# Side-chain replacements in a nanobody against an XRE-family helix-turn-helix domain

The target is the XRE-family helix-turn-helix domain of a DNA-binding transcriptional regulator from Bacteroidota.

Target sequence: MDKKELQIAISKRIIQLREEKNISQSELGALCNMDKSNMSRIESGKTSPSIFTLYTIATKLEVDFSELFRFLEKSSENSTQ

Starting nanobody, numbered sequentially along the chain: QVQLQESGGGLVQAGGSLRLSCAASGTTVSGKAAGWYRQAPGKEREFVATITGLGITGYADSVKGRFTISRDNAKNTVYLQMNSLKPEDTAVYYCAVRVESEVNPRVYIRYWGQGTQVTVSS

All structures here are computed, and every effect on binding is a prediction drawn from them rather than a measurement.

## Step 1: glycine 53 to phenylalanine and arginine 98 to tyrosine

Should the binder carry both replacements, its predicted affinity falls far below that of the starting design, which is the initial baseline. No reliable complex emerges. In the baseline, CDR3 residue Arg98 forms a salt bridge with target Glu27, hydrogen-bonds to the Asn22 backbone and packs against Asn22 and Ile23. Tyrosine cannot supply that charge, and a ring at CDR2 position 53 may crowd target Glu62, which glycine only grazes.

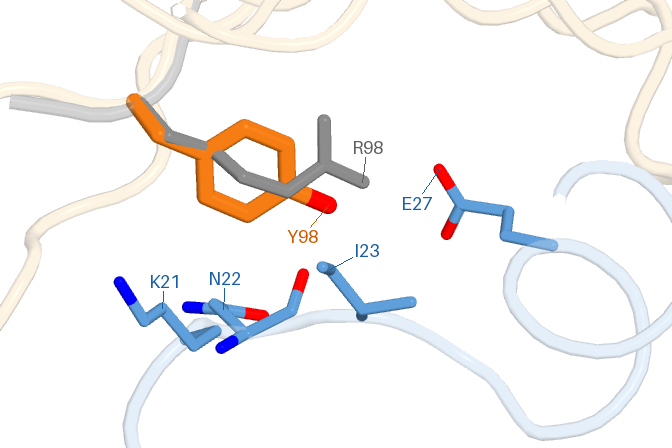
Arginine 98 to tyrosine is overlaid on the baseline pose, with the old side chain gray, the new one orange and target Lys21, Asn22, Ile23 and Glu27 blue. Here and below, any dashes link polar atoms that lie close in one sampled model; the description keeps to bonds found in a majority of the models.

## Step 2: leucine 54 to tyrosine and arginine 98 to glutamine

With this pair, predicted affinity worsens. In CDR2, Tyr54 preserves leucine's packing and backbone hydrogen bond with target Glu62. Binder Gln98 still bonds to the target's Asn22 backbone but loses the packing and the Glu27 salt bridge. Position 98 is therefore the likelier cause, although neither replacement is tested alone.

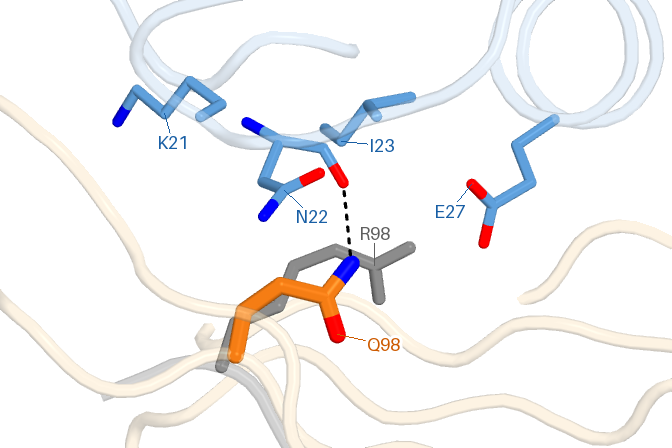
Arginine 98 to glutamine is shown with target Lys21, Asn22, Ile23 and Glu27.

## Step 3: glycine 58 to alanine

The modeled consequence for complex formation is essentially no difference. The added CDR2 methyl group turns a glancing contact with target Ala30 and Leu31 into packing, while framework Lys64 loses its hydrogen bond to target Asn33. The two effects may cancel, and the baseline keeps glycine.

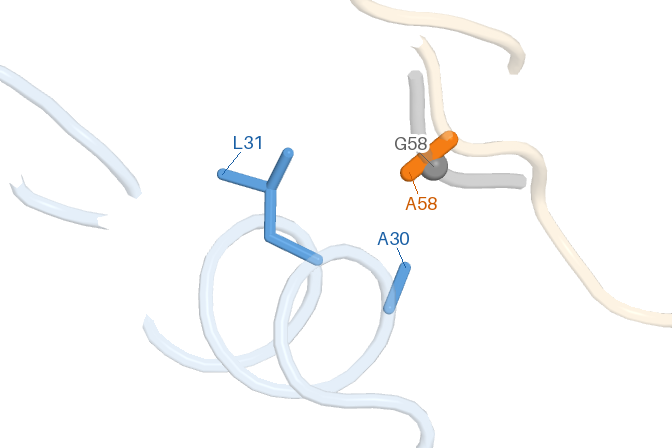
Glycine 58 to alanine is shown with target Ala30 and Leu31.

## Step 4: threonine 50 to tyrosine and threonine 52 to lysine

Once these replacements are introduced, the predicted interaction weakens sharply, and the binder cannot be placed with confidence. Both CDR2 threonines pack against target Leu31, and Thr52 also hydrogen-bonds to target Glu62. Larger side chains probably overfill this close contact, even though lysine complements the glutamate's charge.

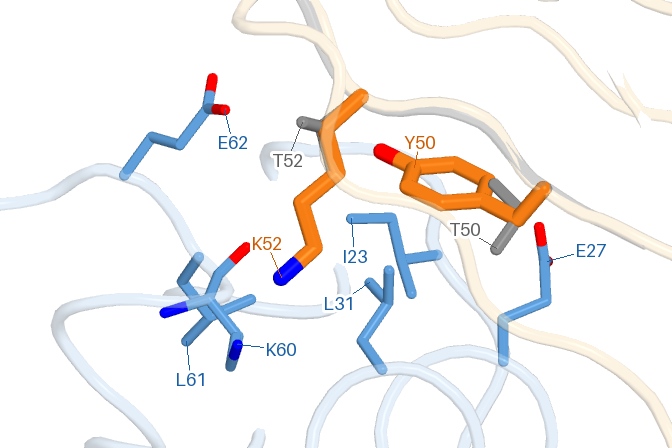
Threonine 50 to tyrosine and threonine 52 to lysine are overlaid on the baseline pose near target Ile23, Leu31 and Glu62.

## Step 5: arginine 98 to glycine and tyrosine 108 to glutamine

The prediction for this pair is that binding deteriorates severely, leaving no dependable pose. Glycine removes the side chain that reaches target Glu27. Glutamine could in principle keep the backbone hydrogen bonds from CDR3 residue Tyr108 to target Glu20 and Asn22, but may pack less well on Lys21. The individual contributions are unresolved.

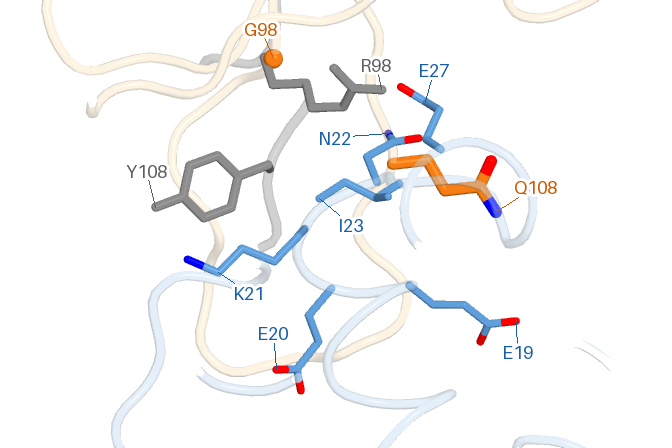
Arginine 98 to glycine and tyrosine 108 to glutamine are overlaid on the baseline pose near target Glu20, Lys21, Asn22 and Glu27.

## Step 6: arginine 110 to aspartate

Next to the baseline, this variant is predicted to bind far worse. In CDR3, Asp110 retains packing and one hydrogen bond with target Asn22, but loses arginine's bond to the Asn22 backbone and its salt bridge with Glu27. Binder Thr50 gains contacts with that glutamate, while framework Tyr37 stops packing on it. Repulsion between the two carboxylates plausibly adds to the loss.

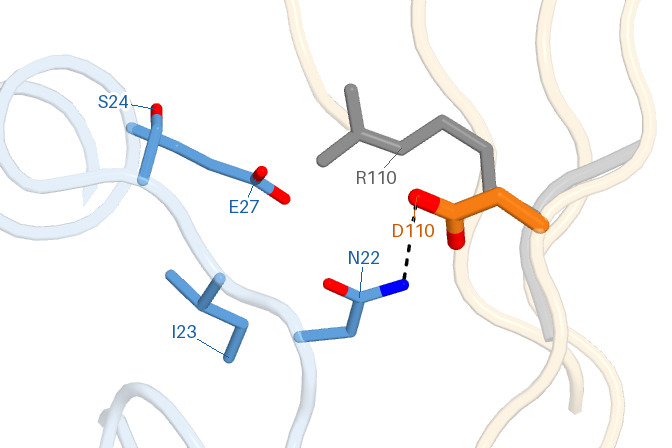
Arginine 110 to aspartate is shown with target Asn22, Ile23, Ser24 and Glu27.

## Step 7: arginine 110 to lysine

Should the binder carry lysine here, its affinity is expected to rise. Lys110 packs on target Asn22 and bonds to its backbone, but lacks arginine's second hydrogen bond and the Glu27 salt bridge. The contacts do not explain the gain, though they suggest that this bridge is dispensable when the positive charge remains. Lys110 enters the baseline.

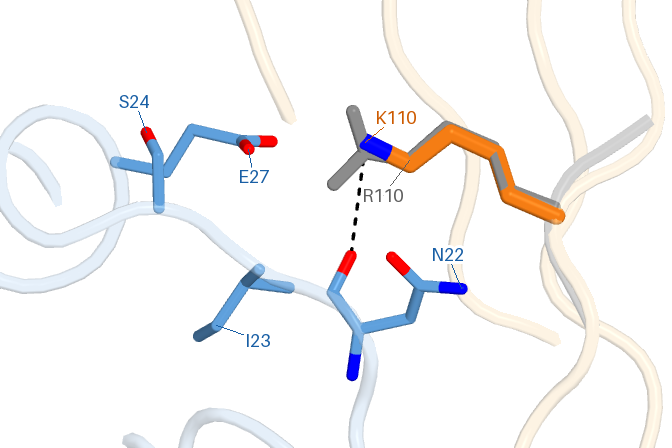
Arginine 110 to lysine is shown with target Asn22, Ile23, Ser24 and Glu27.

## Step 8: arginine 106 to threonine and lysine 110 to arginine

With these two replacements, computed affinity drops. In CDR3, Arg106 bridges to target Glu20 and Glu67, despite lying near the positive Arg13, whereas threonine only brushes Glu20. Binder Arg110 recovers its former contacts, but is the less favored residue in step 7. Both replacements may contribute.

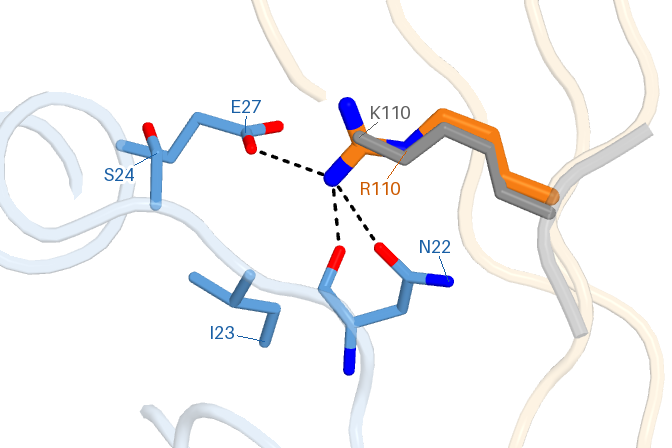
Lysine 110 to arginine is shown with target Asn22, Ile23, Ser24 and Glu27.

## Step 9: threonine 57 to isoleucine

This replacement makes no appreciable difference to predicted complex formation. Either side chain at this CDR2 position only skims target Leu31, so the added hydrophobic surface apparently finds little to bury. The baseline keeps threonine.

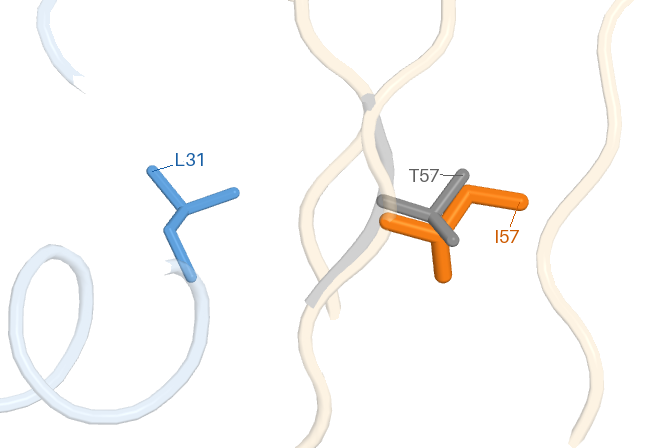
Threonine 57 to isoleucine is shown with target Leu31.

## Step 10: leucine 54 to arginine and tyrosine 108 to leucine

Once both are introduced, the modeled interaction strengthens. Binder Arg54 keeps the backbone hydrogen bond and packing with target Glu62, and its charge may suit that acidic neighbor, although no salt bridge appears. Binder Leu108 keeps the backbone bonds to target Glu20 and Asn22 and the packing on Lys21, but no longer packs on Glu20. Neither replacement can be credited alone, and both join the baseline.

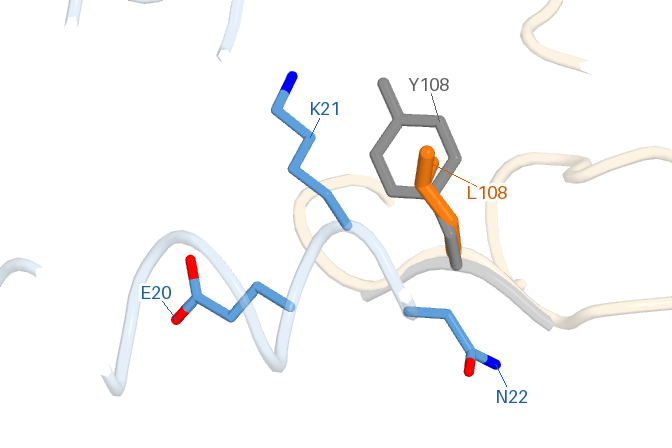
Tyrosine 108 to leucine is shown with target Glu20, Lys21 and Asn22.

## Step 11: glycine 58 to tyrosine

The predicted result is that binding deteriorates drastically, with no credible docking arrangement. The gap between binder position 58 and target Ala30 and Leu31 accepts a methyl group in step 3, but seems too narrow for an aromatic ring.

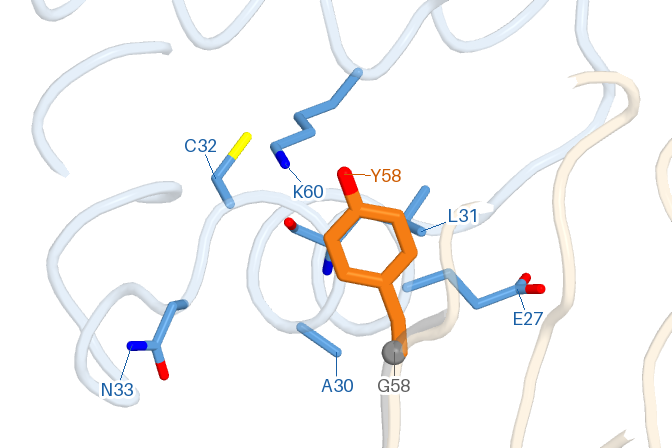
Glycine 58 to tyrosine is overlaid on the baseline pose near target Ala30, Leu31 and Asn33.

## Step 12: leucine 108 to isoleucine

Compared with the baseline, this variant binds much worse in the model. Ile108 packs on target Lys21 and Asn22 and still bonds to Asn22, but loses the backbone-to-backbone hydrogen bond with Glu20. Binder Arg106 also moves away from target Arg13 and loses its Glu20 salt bridge, and Lys110 loses its bond to the target's Asn22 backbone. Branching at the beta carbon may distort CDR3 enough to disturb these neighbors.

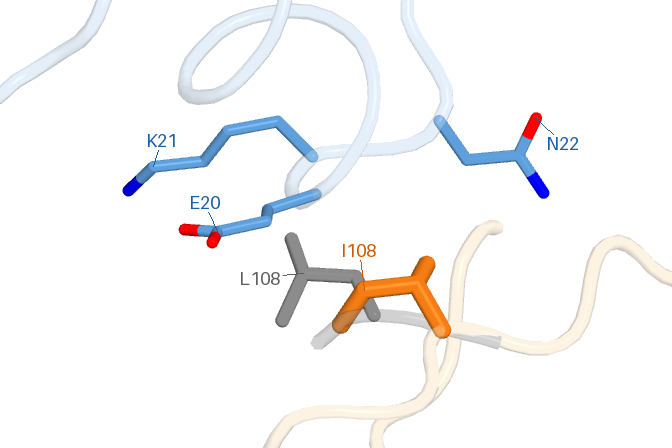
Leucine 108 to isoleucine is shown with target Glu20, Lys21 and Asn22.

## Step 13: arginine 98 to phenylalanine and lysine 110 to tyrosine

Should the binder carry both rings, its predicted affinity falls steeply, and no trustworthy pose remains. The pair removes two positive charges from CDR3. Phe98 can reproduce neither arginine's salt bridge with target Glu27 nor its hydrogen bonds to the Lys21 and Asn22 backbone, and Tyr110 may fit poorly against target Asn22.

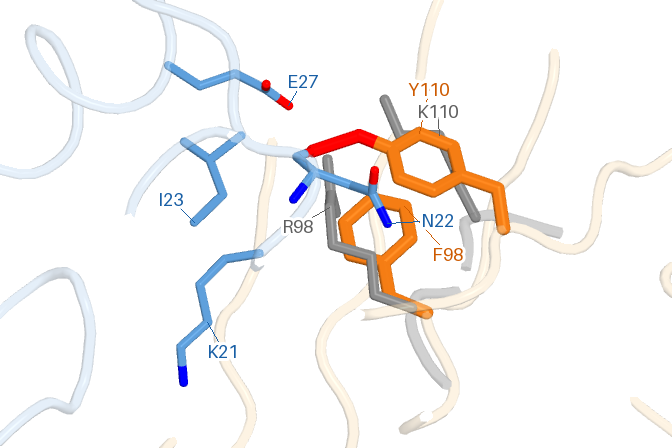
Arginine 98 to phenylalanine and lysine 110 to tyrosine are shown with target Lys21, Asn22, Ile23 and Glu27.

## Step 14: arginine 106 to glycine

With glycine here, predicted affinity worsens. The binder loses its salt bridge to target Glu20 and retains only a marginal contact there. The bridge appears to be worth more than relief from the nearby positive charges of target Arg13 and Arg70, consistent with step 8.

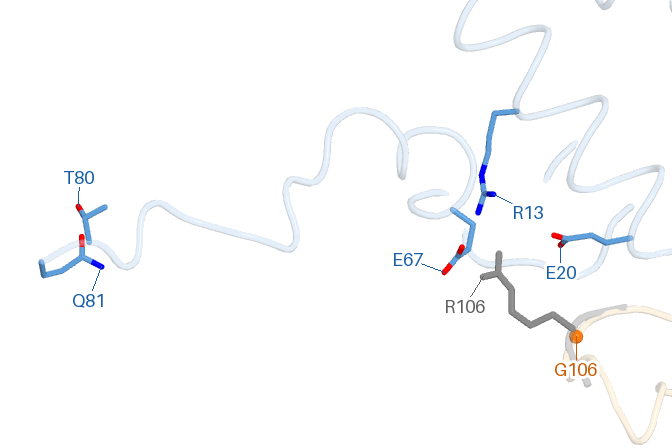
Arginine 106 to glycine is shown with target Arg13, Glu20 and Glu67.

## Step 15: leucine 108 to methionine

The computed effect on complex formation is negligible. Met108 reproduces the backbone bonds to target Glu20 and Asn22 and the packing on Lys21. Like leucine, it is hydrophobic and unbranched at the beta carbon, which may explain the tolerance. The baseline keeps leucine.

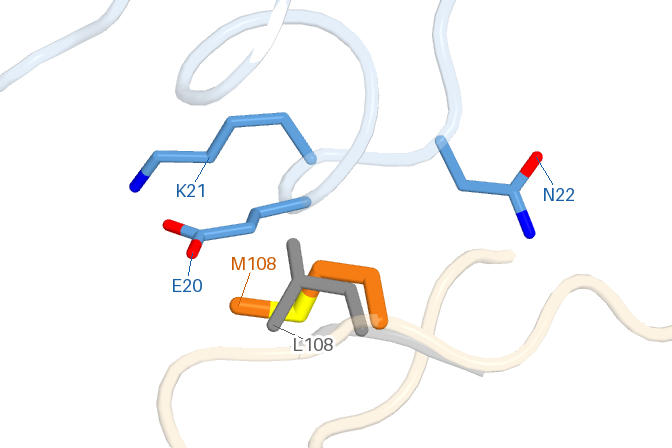
Leucine 108 to methionine is shown with target Glu20, Lys21 and Asn22.

## Step 16: threonine 52 to arginine

Once arginine is introduced, the predicted interaction weakens greatly. Arg52 trades a hydrogen bond with target Glu62 for a salt bridge and adds packing on Ile23, but approaches the positive Lys21. Binder Arg98 loses its own packing on target Ile23, and Lys110 loses its bond to the target's Asn22 backbone. Crowding and repulsion seem to outweigh the new ion pair.

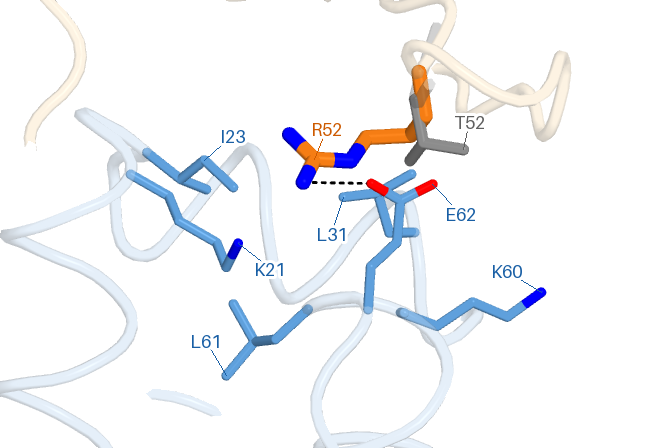
Threonine 52 to arginine is shown with target Lys21, Ile23, Leu31 and Glu62.

## Step 17: leucine 108 to aspartate

The prediction here is that binding deteriorates. Asp108 makes the same contacts as leucine with target Glu20, Lys21 and Asn22, so these offer no explanation. A carboxylate may be costly to shield from water, particularly beside target Glu20.

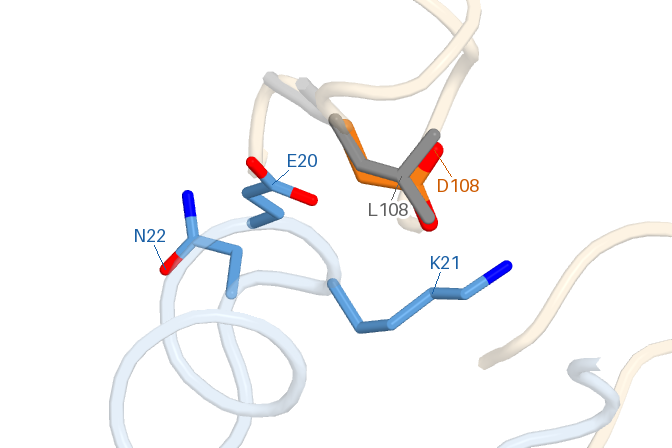
Leucine 108 to aspartate is shown with target Glu20, Lys21 and Asn22.

## Step 18: isoleucine 56 to tyrosine

Next to the baseline, this variant is predicted to bind better. In CDR2, Ile56 packs only on target Lys60, while tyrosine also reaches Thr59. The broad ring probably covers more of this helix surface. Tyr56 is carried forward.

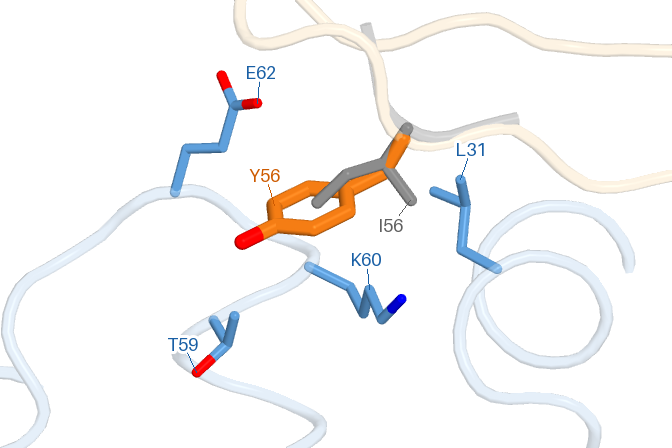
Isoleucine 56 to tyrosine is shown with target Leu31, Thr59, Lys60 and Glu62.

## Step 19: tyrosine 56 to phenylalanine and glycine 58 to aspartate

Should the binder carry this pair, its expected affinity falls sharply, and no convincing complex forms. Phe56 retains a ring that could pack on target Thr59 and Lys60. Asp58 puts a charge against the nonpolar target residues Ala30 and Leu31, not far from Glu27. It is the likelier cause, though a role for the missing hydroxyl cannot be excluded.

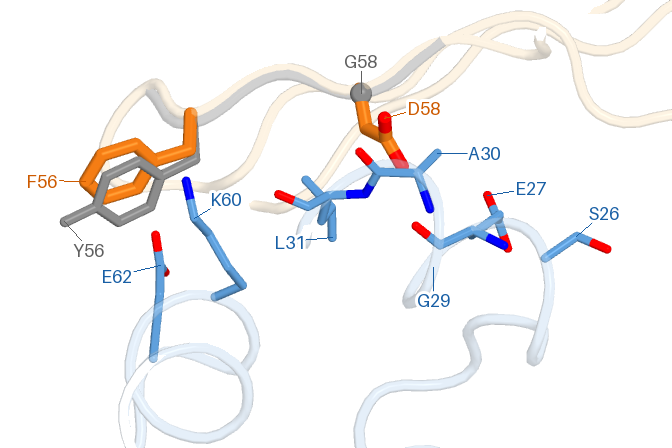
Tyrosine 56 to phenylalanine and glycine 58 to aspartate are overlaid on the baseline pose near target Glu27, Ala30, Leu31 and Lys60.

## The final design and what the target favors

The best design is the baseline reached in step 18. It combines leucine 54 to arginine, isoleucine 56 to tyrosine, tyrosine 108 to leucine and arginine 110 to lysine. Its interface is modeled with confidence, and it is predicted to bind far better than the starting nanobody.

Final sequence: QVQLQESGGGLVQAGGSLRLSCAASGTTVSGKAAGWYRQAPGKEREFVATITGRGYTGYADSVKGRFTISRDNAKNTVYLQMNSLKPEDTAVYYCAVRVESEVNPRVLIKYWGQGTQVTVSS

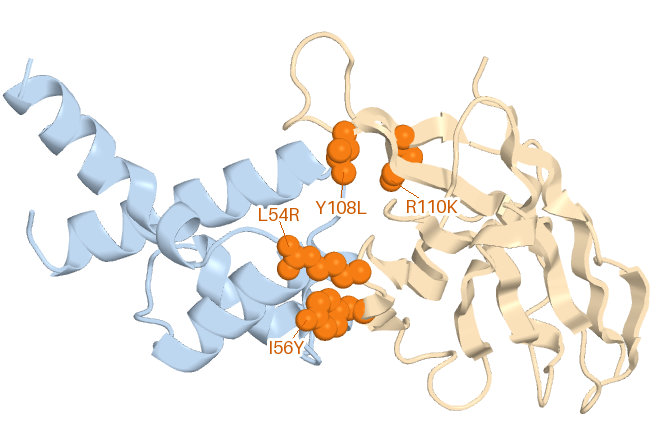
The final complex is shown with the target pale blue, the binder pale orange and the replaced side chains as orange spheres.

The predictions favor a positively charged CDR3 along the target segment from Glu20 to Glu27. Binder Arg98 pairs with target Glu27, and every variant lacking it fares worse, though each carries a second replacement. Binder Arg106 pairs with target Glu20. Beside target Asn22, binder position 110 prefers lysine to arginine and strongly disfavors aspartate. Position 108 suits leucine or methionine, which preserve its backbone bonds and pack on target Lys21, but not isoleucine or aspartate.

In CDR2, the predictions favor small residues facing target Ala30, Leu31 and Glu62: threonine at 50 and 52, glycine at 53, and glycine or alanine at 58. Larger side chains find room at 54, where arginine lies against target Glu62, and at 56, where tyrosine covers target Thr59 and Lys60. Framework Tyr37, Phe47 and Lys64, never varied, add contacts with target Glu27, Ala30 and Asn33. The models argue against bulk in the tight CDR2 positions, acidic side chains near the target's glutamates, and new salt bridges that displace neighboring contacts.